The target is myosin light chain alkali.

Target sequence: MADLSARDVERAEFAFSIYDTEGTNVIDAVDLGNVLRALNLNPTNATIEKLGGTKKKGEKKLKLDEFLPIFSQVKKDKDQGCYEDFLECLKLYDKSENGTMLAAELSHTLLTLGERLTDQECDTVLKDCMDPEDDDGFIPYAPFLRRMCDKAAEGAGDDDNE

Starting binder sequence: SRRMRRVLDAMLQLVVILLVLHFPEFLRRYRRVKERSGDSLEERIEVLERLVEEREERSGGENREIFEAIKRILRKIREKLGR

Computed backbone of the complex, before any changes:
């Protein structure tokens, strides 16, 4: 039961009860993802399966006491976002394992993507997120990823309630 | 919401950046497929999921960690979108 607030526990109990059709504080594990989504969490199917979710009805049951730690873990994962996943990918790219990459590679890739961003918007992202190049043209990529992920999260959190 | 759309847009751009860095040929394939698809966030995710699976199948088991990380990112994005 990790560090859930009393409000979080109340929300979790309510969402769990929706799927507890017999009122016995037990749900079918096939519904684990549905309960988590009712709590505004969006774990991957891999995470759901790792934490006890099943693909078929009737394979496994989950008690409320087993669900609450699962909810707490998924909530922690949501708070971290995708930063660690992105970082893992860049670490695999970084064959020298020195934590840096050529700024020119990043800039060129961003500018040639052809997504919704204009060249001006791409320049803004690079200016906001990328450290100055060192003498050899390299930047550290972990701070870049952190700033990109923080910029994205900042937008999501601030304007929803205007 | 408009802010959630910006979050998801930025995350999808990072996914494309990662794929191009690891697989330079991905950019040309992505552009061809993207020209024929719509511009909604759902369609952009679907295009990327399909292209990642195509590339993974041709890898013969190589680069598994890269594909798994990208697939986790795309699923997290799709689940934030609510679909």

All structures and changes in binding described here are predicted, not measured.

The first mutant puts valine in place of the binder's Tyr30 and asparagine in place of Arg75, and its predicted affinity decreases. Tyr30 hydrogen-bonds to the target's Glu115, which valine's side chain cannot do, and Arg75 rests against target Thr44. The mutant has no reliable modelled placement, so its contacts are unknown. The starting binder remains the working design.

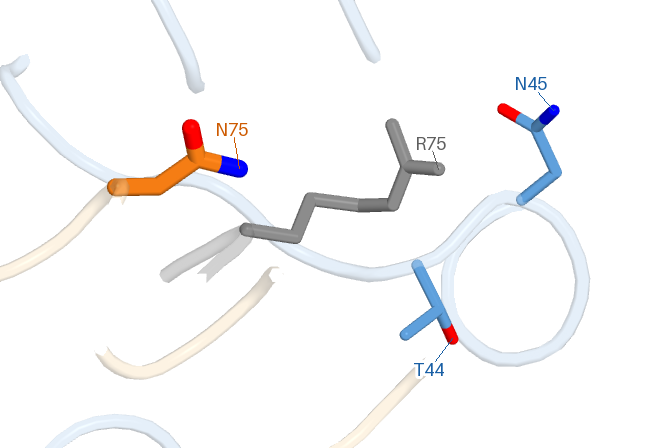
Asparagine in place of Arg75 near target Thr44 and Asn45, with the old side chain gray, the new one orange and target residues blue. Throughout, dashed lines are the polar contacts of just the one model drawn; only those that persist from model to model count as bonds in the text.

With asparagine in place of Gln13 and phenylalanine in place of His22, the binder is predicted to bind more tightly. The shorter Asn13 only grazes target Leu117, where glutamine made fuller contact. Phe22 gives up histidine's hydrogen bond to the target's Cys89 backbone but lies against Cys89, Leu92 and Tyr93, a patch that plausibly prefers a nonpolar ring. Both mutations enter the working design.

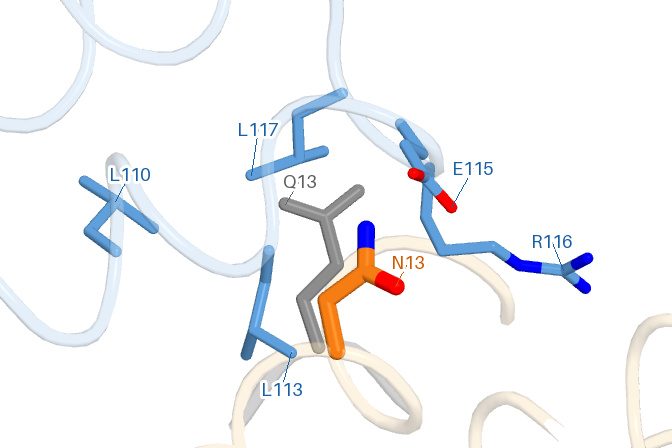
Asparagine in place of Gln13, with target Leu113, Glu115 and Leu117.

Histidine in place of Asp9, with lysine in place of Leu21, appears beneficial to predicted binding. His9 meets target Arg116 and Leu117, whereas aspartate only brushed Arg116. Lys21 keeps leucine's contacts with target Tyr93 and Glu105 and adds a salt bridge to the latter. Lysine's hydrocarbon stem and charged tip seem suited to this mixed surface. The pair is carried forward.

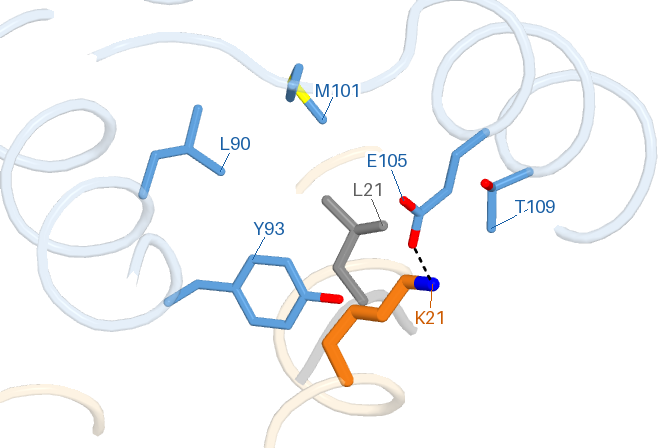
Lysine in place of Leu21, with target Tyr93 and Glu105.

Our model suggests that valine in place of Ile73, with leucine in place of Arg75, greatly hinders recognition of the target. The smaller Val73 still touches target Asp85 and Phe86 but no longer reaches Cys82. Leu75 lies against target Thr44 and cannot keep the salt bridge that arginine makes with Asp77 in the working design. Either loss could matter, and neither mutation is kept.

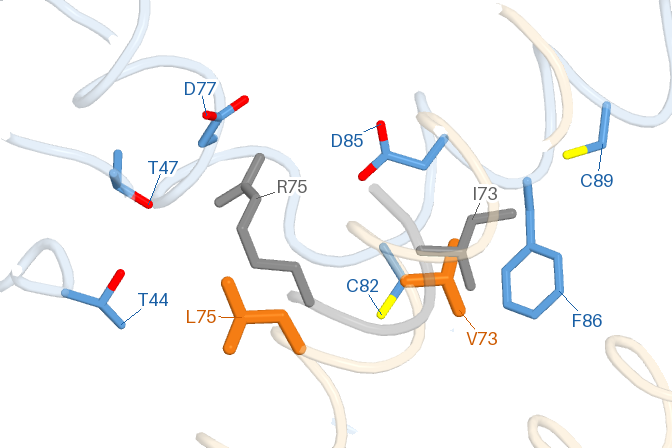
Valine in place of Ile73 and leucine in place of Arg75, with target Thr44, Asp77, Cys82, Asp85 and Phe86.

The sequence containing proline in place of Asn13 and alanine in place of Leu27 is predicted to bind much more loosely. Asn13's hydrogen bond to the target's Glu115 backbone disappears, and proline may also distort the first helix. Ala27 falls short of target Leu113, which leucine touches, and the binder's Lys34 loses its salt bridge to Glu115. The working design stands.

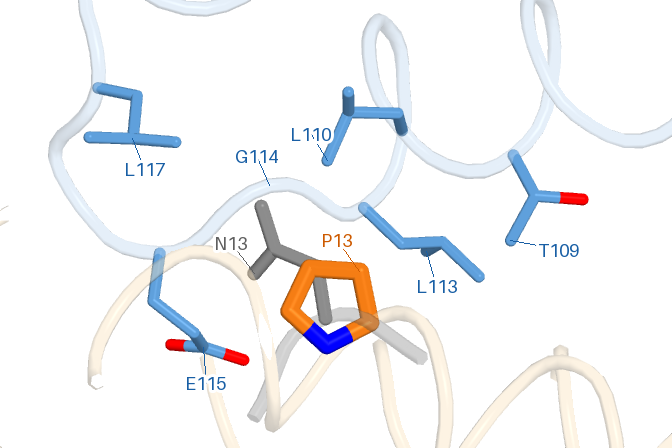
Proline in place of Asn13, with target Leu110, Gly114 and Glu115.

With glutamate in place of Arg2 and lysine in place of Arg72, the mutant's computed affinity falls. Position 2 makes no lasting target contact either way. Arg72 forms salt bridges with target Asp85 and Glu88, while lysine merely touches Asp85. Charge alone may not suffice here, since arginine's broad tip can more readily span two acids. The mutant is set aside.

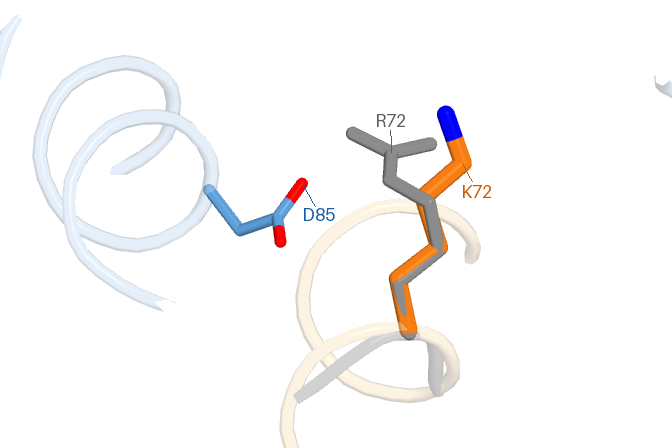
Lysine in place of Arg72 beside target Asp85, with the old binder superimposed on the new pose.

With alanine in place of Arg6 and glutamate in place of Lys21, the binder is expected to bind far more loosely. Arg6 stretches across target Leu117, Glu121 and Val125, of which alanine touches only Glu121. Glu21 stays against target Tyr93 but forfeits the salt bridge, bringing a like charge toward Glu105. Both mutations are dropped.

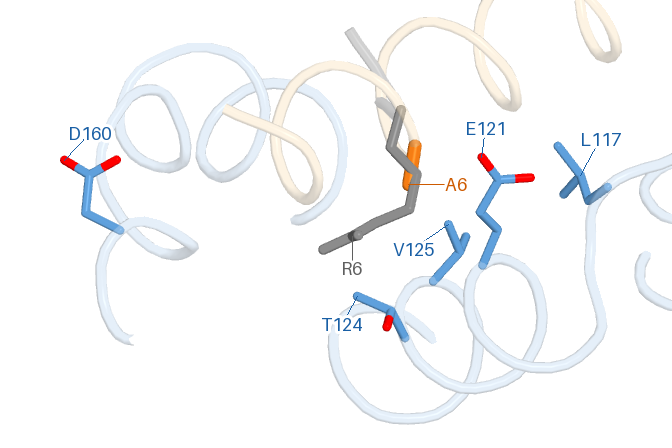
Alanine in place of Arg6, with target Leu117, Glu121 and Val125.

Arginine in place of Met4, methionine in place of Arg6, and leucine in place of both Ala10 and Val16 together appear favorable for modelled binding. Arg4 gains a hydrogen bond to the target's Ala152 backbone, Met6 keeps arginine's contacts, and position 16 still only skims target Leu113. Where alanine touched just Val125, Leu10 also reaches target Leu110, Leu117 and Leu126. Filling this hydrophobic pocket is a plausible source of the gain, though it is not tested alone. All four join the working design, even though Arg75 loses its bridge to target Asp77.

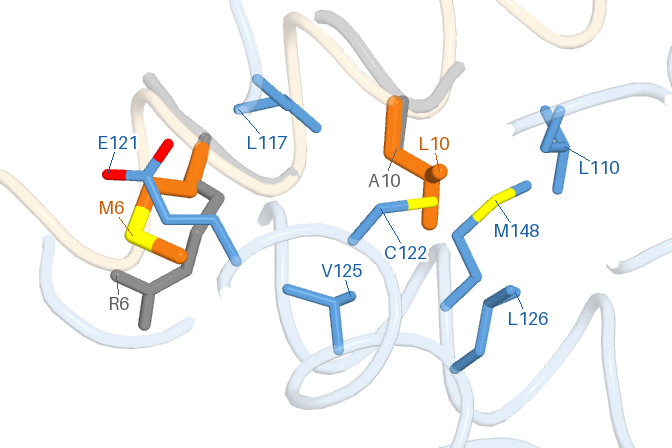
Leucine in place of Ala10 and methionine in place of Arg6, with target Leu110, Leu117, Glu121, Val125 and Leu126.

Our model suggests that phenylalanine in place of Met6, methionine in place of Leu16, lysine in place of Glu65 and glutamine in place of Ala69 strongly impair recognition. Phe6 has the same partners as methionine, positions 16 and 65 stay peripheral, and Gln69 makes fuller contact with target Glu88 and Cys89. Elsewhere, the binder's Arg4, Val7 and His9 lose some contact, but nothing clearly explains so large a drop. The working design is unchanged.

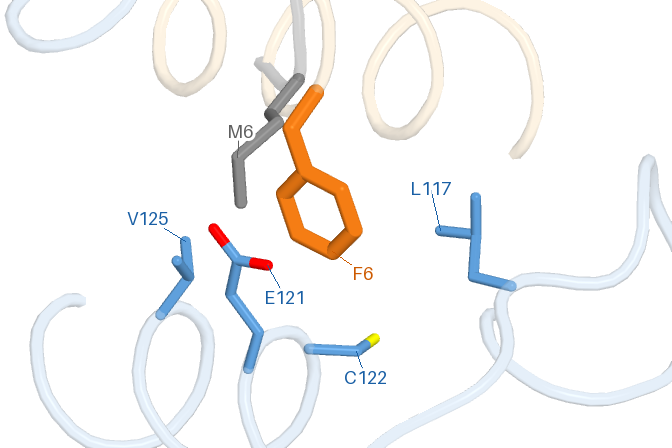
Phenylalanine in place of Met6, with target Leu117, Glu121 and Val125.

The sequence with arginine in place of Ser1, glutamate in place of Met6, serine in place of Leu16 and glutamine in place of Phe22 is expected to bind much less tightly. Glu6 loses target Val125 and sits near Glu121, probably repelling it. Gln22 loses target Leu92 and only brushes Tyr93. Positions 1 and 16 let go of target Asp159 and Leu113, respectively. None of these mutations is retained.

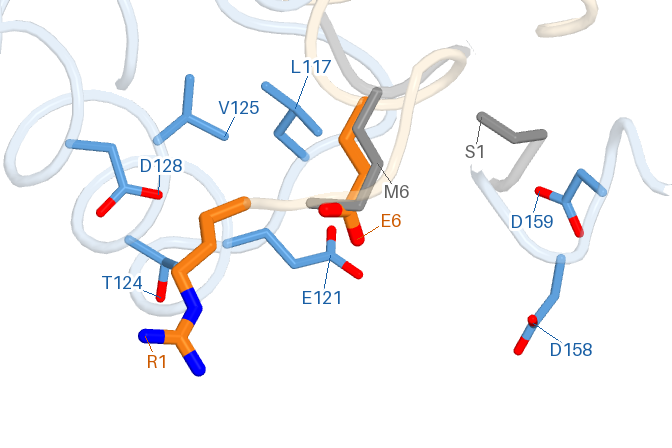
Glutamate in place of Met6 and arginine in place of Ser1, with target Leu117, Glu121, Val125 and Asp159.

With glutamate in place of Arg4, isoleucine in place of Lys21 and valine in place of Lys34, predicted affinity drops sharply. Glu4 touches target Gly155 but lacks the hydrogen bond to Ala152. The nonpolar Ile21 and Val34 give up salt bridges to target Glu105 and Glu115, respectively. Removing so much positive charge probably suits this acidic target poorly, and the working design stays.

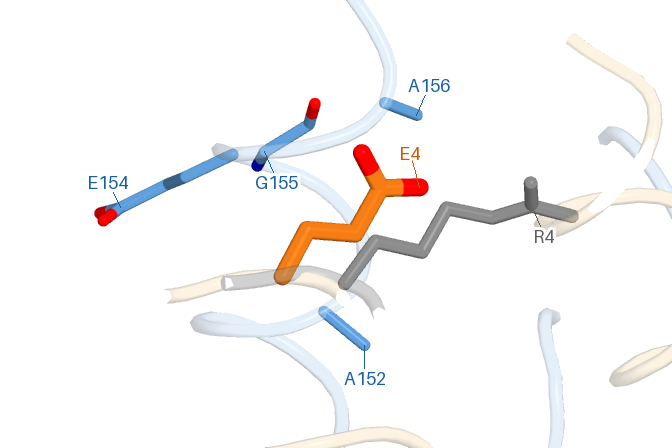
Glutamate in place of Arg4, with target Ala152 and Gly155.

With isoleucine in place of Met11 and phenylalanine in place of Ile73, the binder is predicted to bind much more weakly. Met11 nestles among target Cys82, Phe86, Met148 and Ala152, and Ile73 meets Asp85 and Phe86. A branched residue and a bulky ring may fit poorly around Phe86, but the mutant yields no trustworthy complex in which to check. It is discarded.

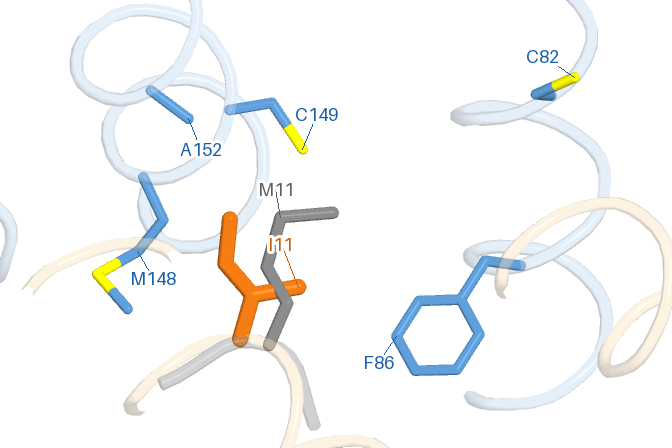
Isoleucine in place of Met11, with target Cys82, Phe86, Met148 and Ala152.

Arginine in place of Met6, glutamate in place of Lys21, histidine in place of Phe22 and leucine in place of Ile66 together appear detrimental to computed binding. Arg6 forms a salt bridge with target Glu121 but loses Leu117 and Val125. Glu21 trades its bridge to target Glu105 for a hydrogen bond to Tyr93. His22 loses target Leu92, while Leu66 keeps Cys89. The new polar contacts seemingly fail to repay these losses, and the working design holds.

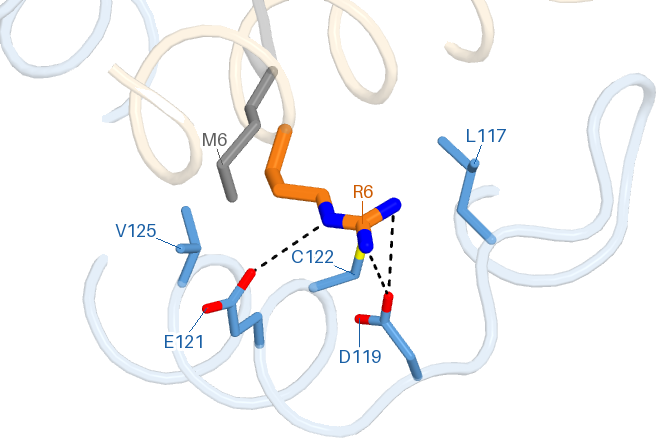
Arginine in place of Met6, with target Leu117, Glu121 and Val125.

Our model suggests that asparagine in place of both Lys34 and Ile73 severely hinders recognition. Asparagine cannot reproduce Lys34's salt bridge to target Glu115, and it is a polar substitute for an isoleucine lying against target Phe86. These reasons rest on the old contacts, as the mutant's placement is uncertain. Neither mutation is adopted.

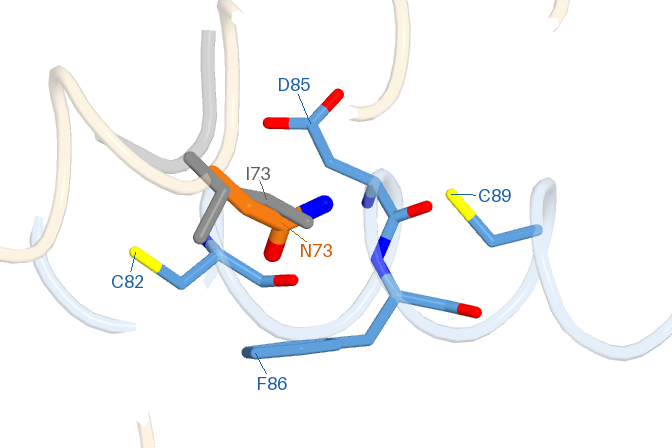
Asparagine in place of Ile73, with target Asp85 and Phe86, the mutant being overlaid on the earlier design's pose.

The sequence containing phenylalanine in place of Leu10, isoleucine in place of Leu16 and valine in place of Ile17 is predicted to bind more tightly. Phe10 keeps all of leucine's partners and extends to target Cys122, Phe144 and Met148, suggesting that the pocket has room for a ring. Ile16 remains marginal, and Val17 retains target Thr109, Leu110 and Leu113. All three mutations are kept.

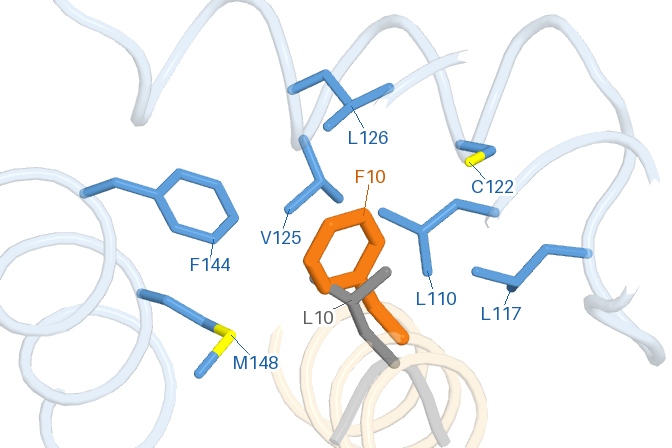
Phenylalanine in place of Leu10, with target Leu110, Leu117, Cys122, Val125, Leu126, Phe144 and Met148.

This last mutant is the best design overall, with predicted binding far better than at the start and a confidently modelled interface.

Final binder sequence: SRRRRMVLHFMLNLVIVLLVKFFPEFLRRYRRVKERSGDSLEERIEVLERLVEEREERSGGENREIFEAIKRILRKIREKLGR

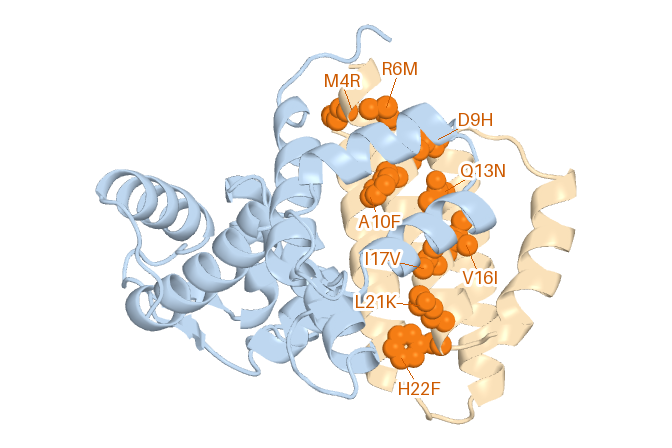
The whole final complex, with the target pale blue, the binder pale orange and the side chains that differ from the start as orange spheres.

The predictions favor a binder whose first helix offers this target a long hydrophobic face. Position 10 suits a large nonpolar side chain, with phenylalanine filling the pocket lined by target Leu110, Val125, Phe144 and Met148. The binder's Met11, Leu14, Val15 and Leu18 gather around target Phe86, joined by Ile73 from the fourth helix, while Val17, Val20 and Leu27 cover target Leu113. Phenylalanine at 22 suits target Leu92 and Tyr93.

Around this core, the predictions favor positive side chains facing the target's acids: lysine at 21 for Glu105, lysine at 34 for Glu115, arginine at 72 for Asp85 and Glu88, and lysine at 76 for Asp85. The binder's Asn13 and Tyr30 add hydrogen bonds to target Glu115. Poorer predictions accompany glutamate at 4, 6 or 21, proline at 13, the loss of those salt bridges, and each replacement tried for Ile73. Since every mutant combines several mutations, these preferences are inferences, and none is established for a single position alone.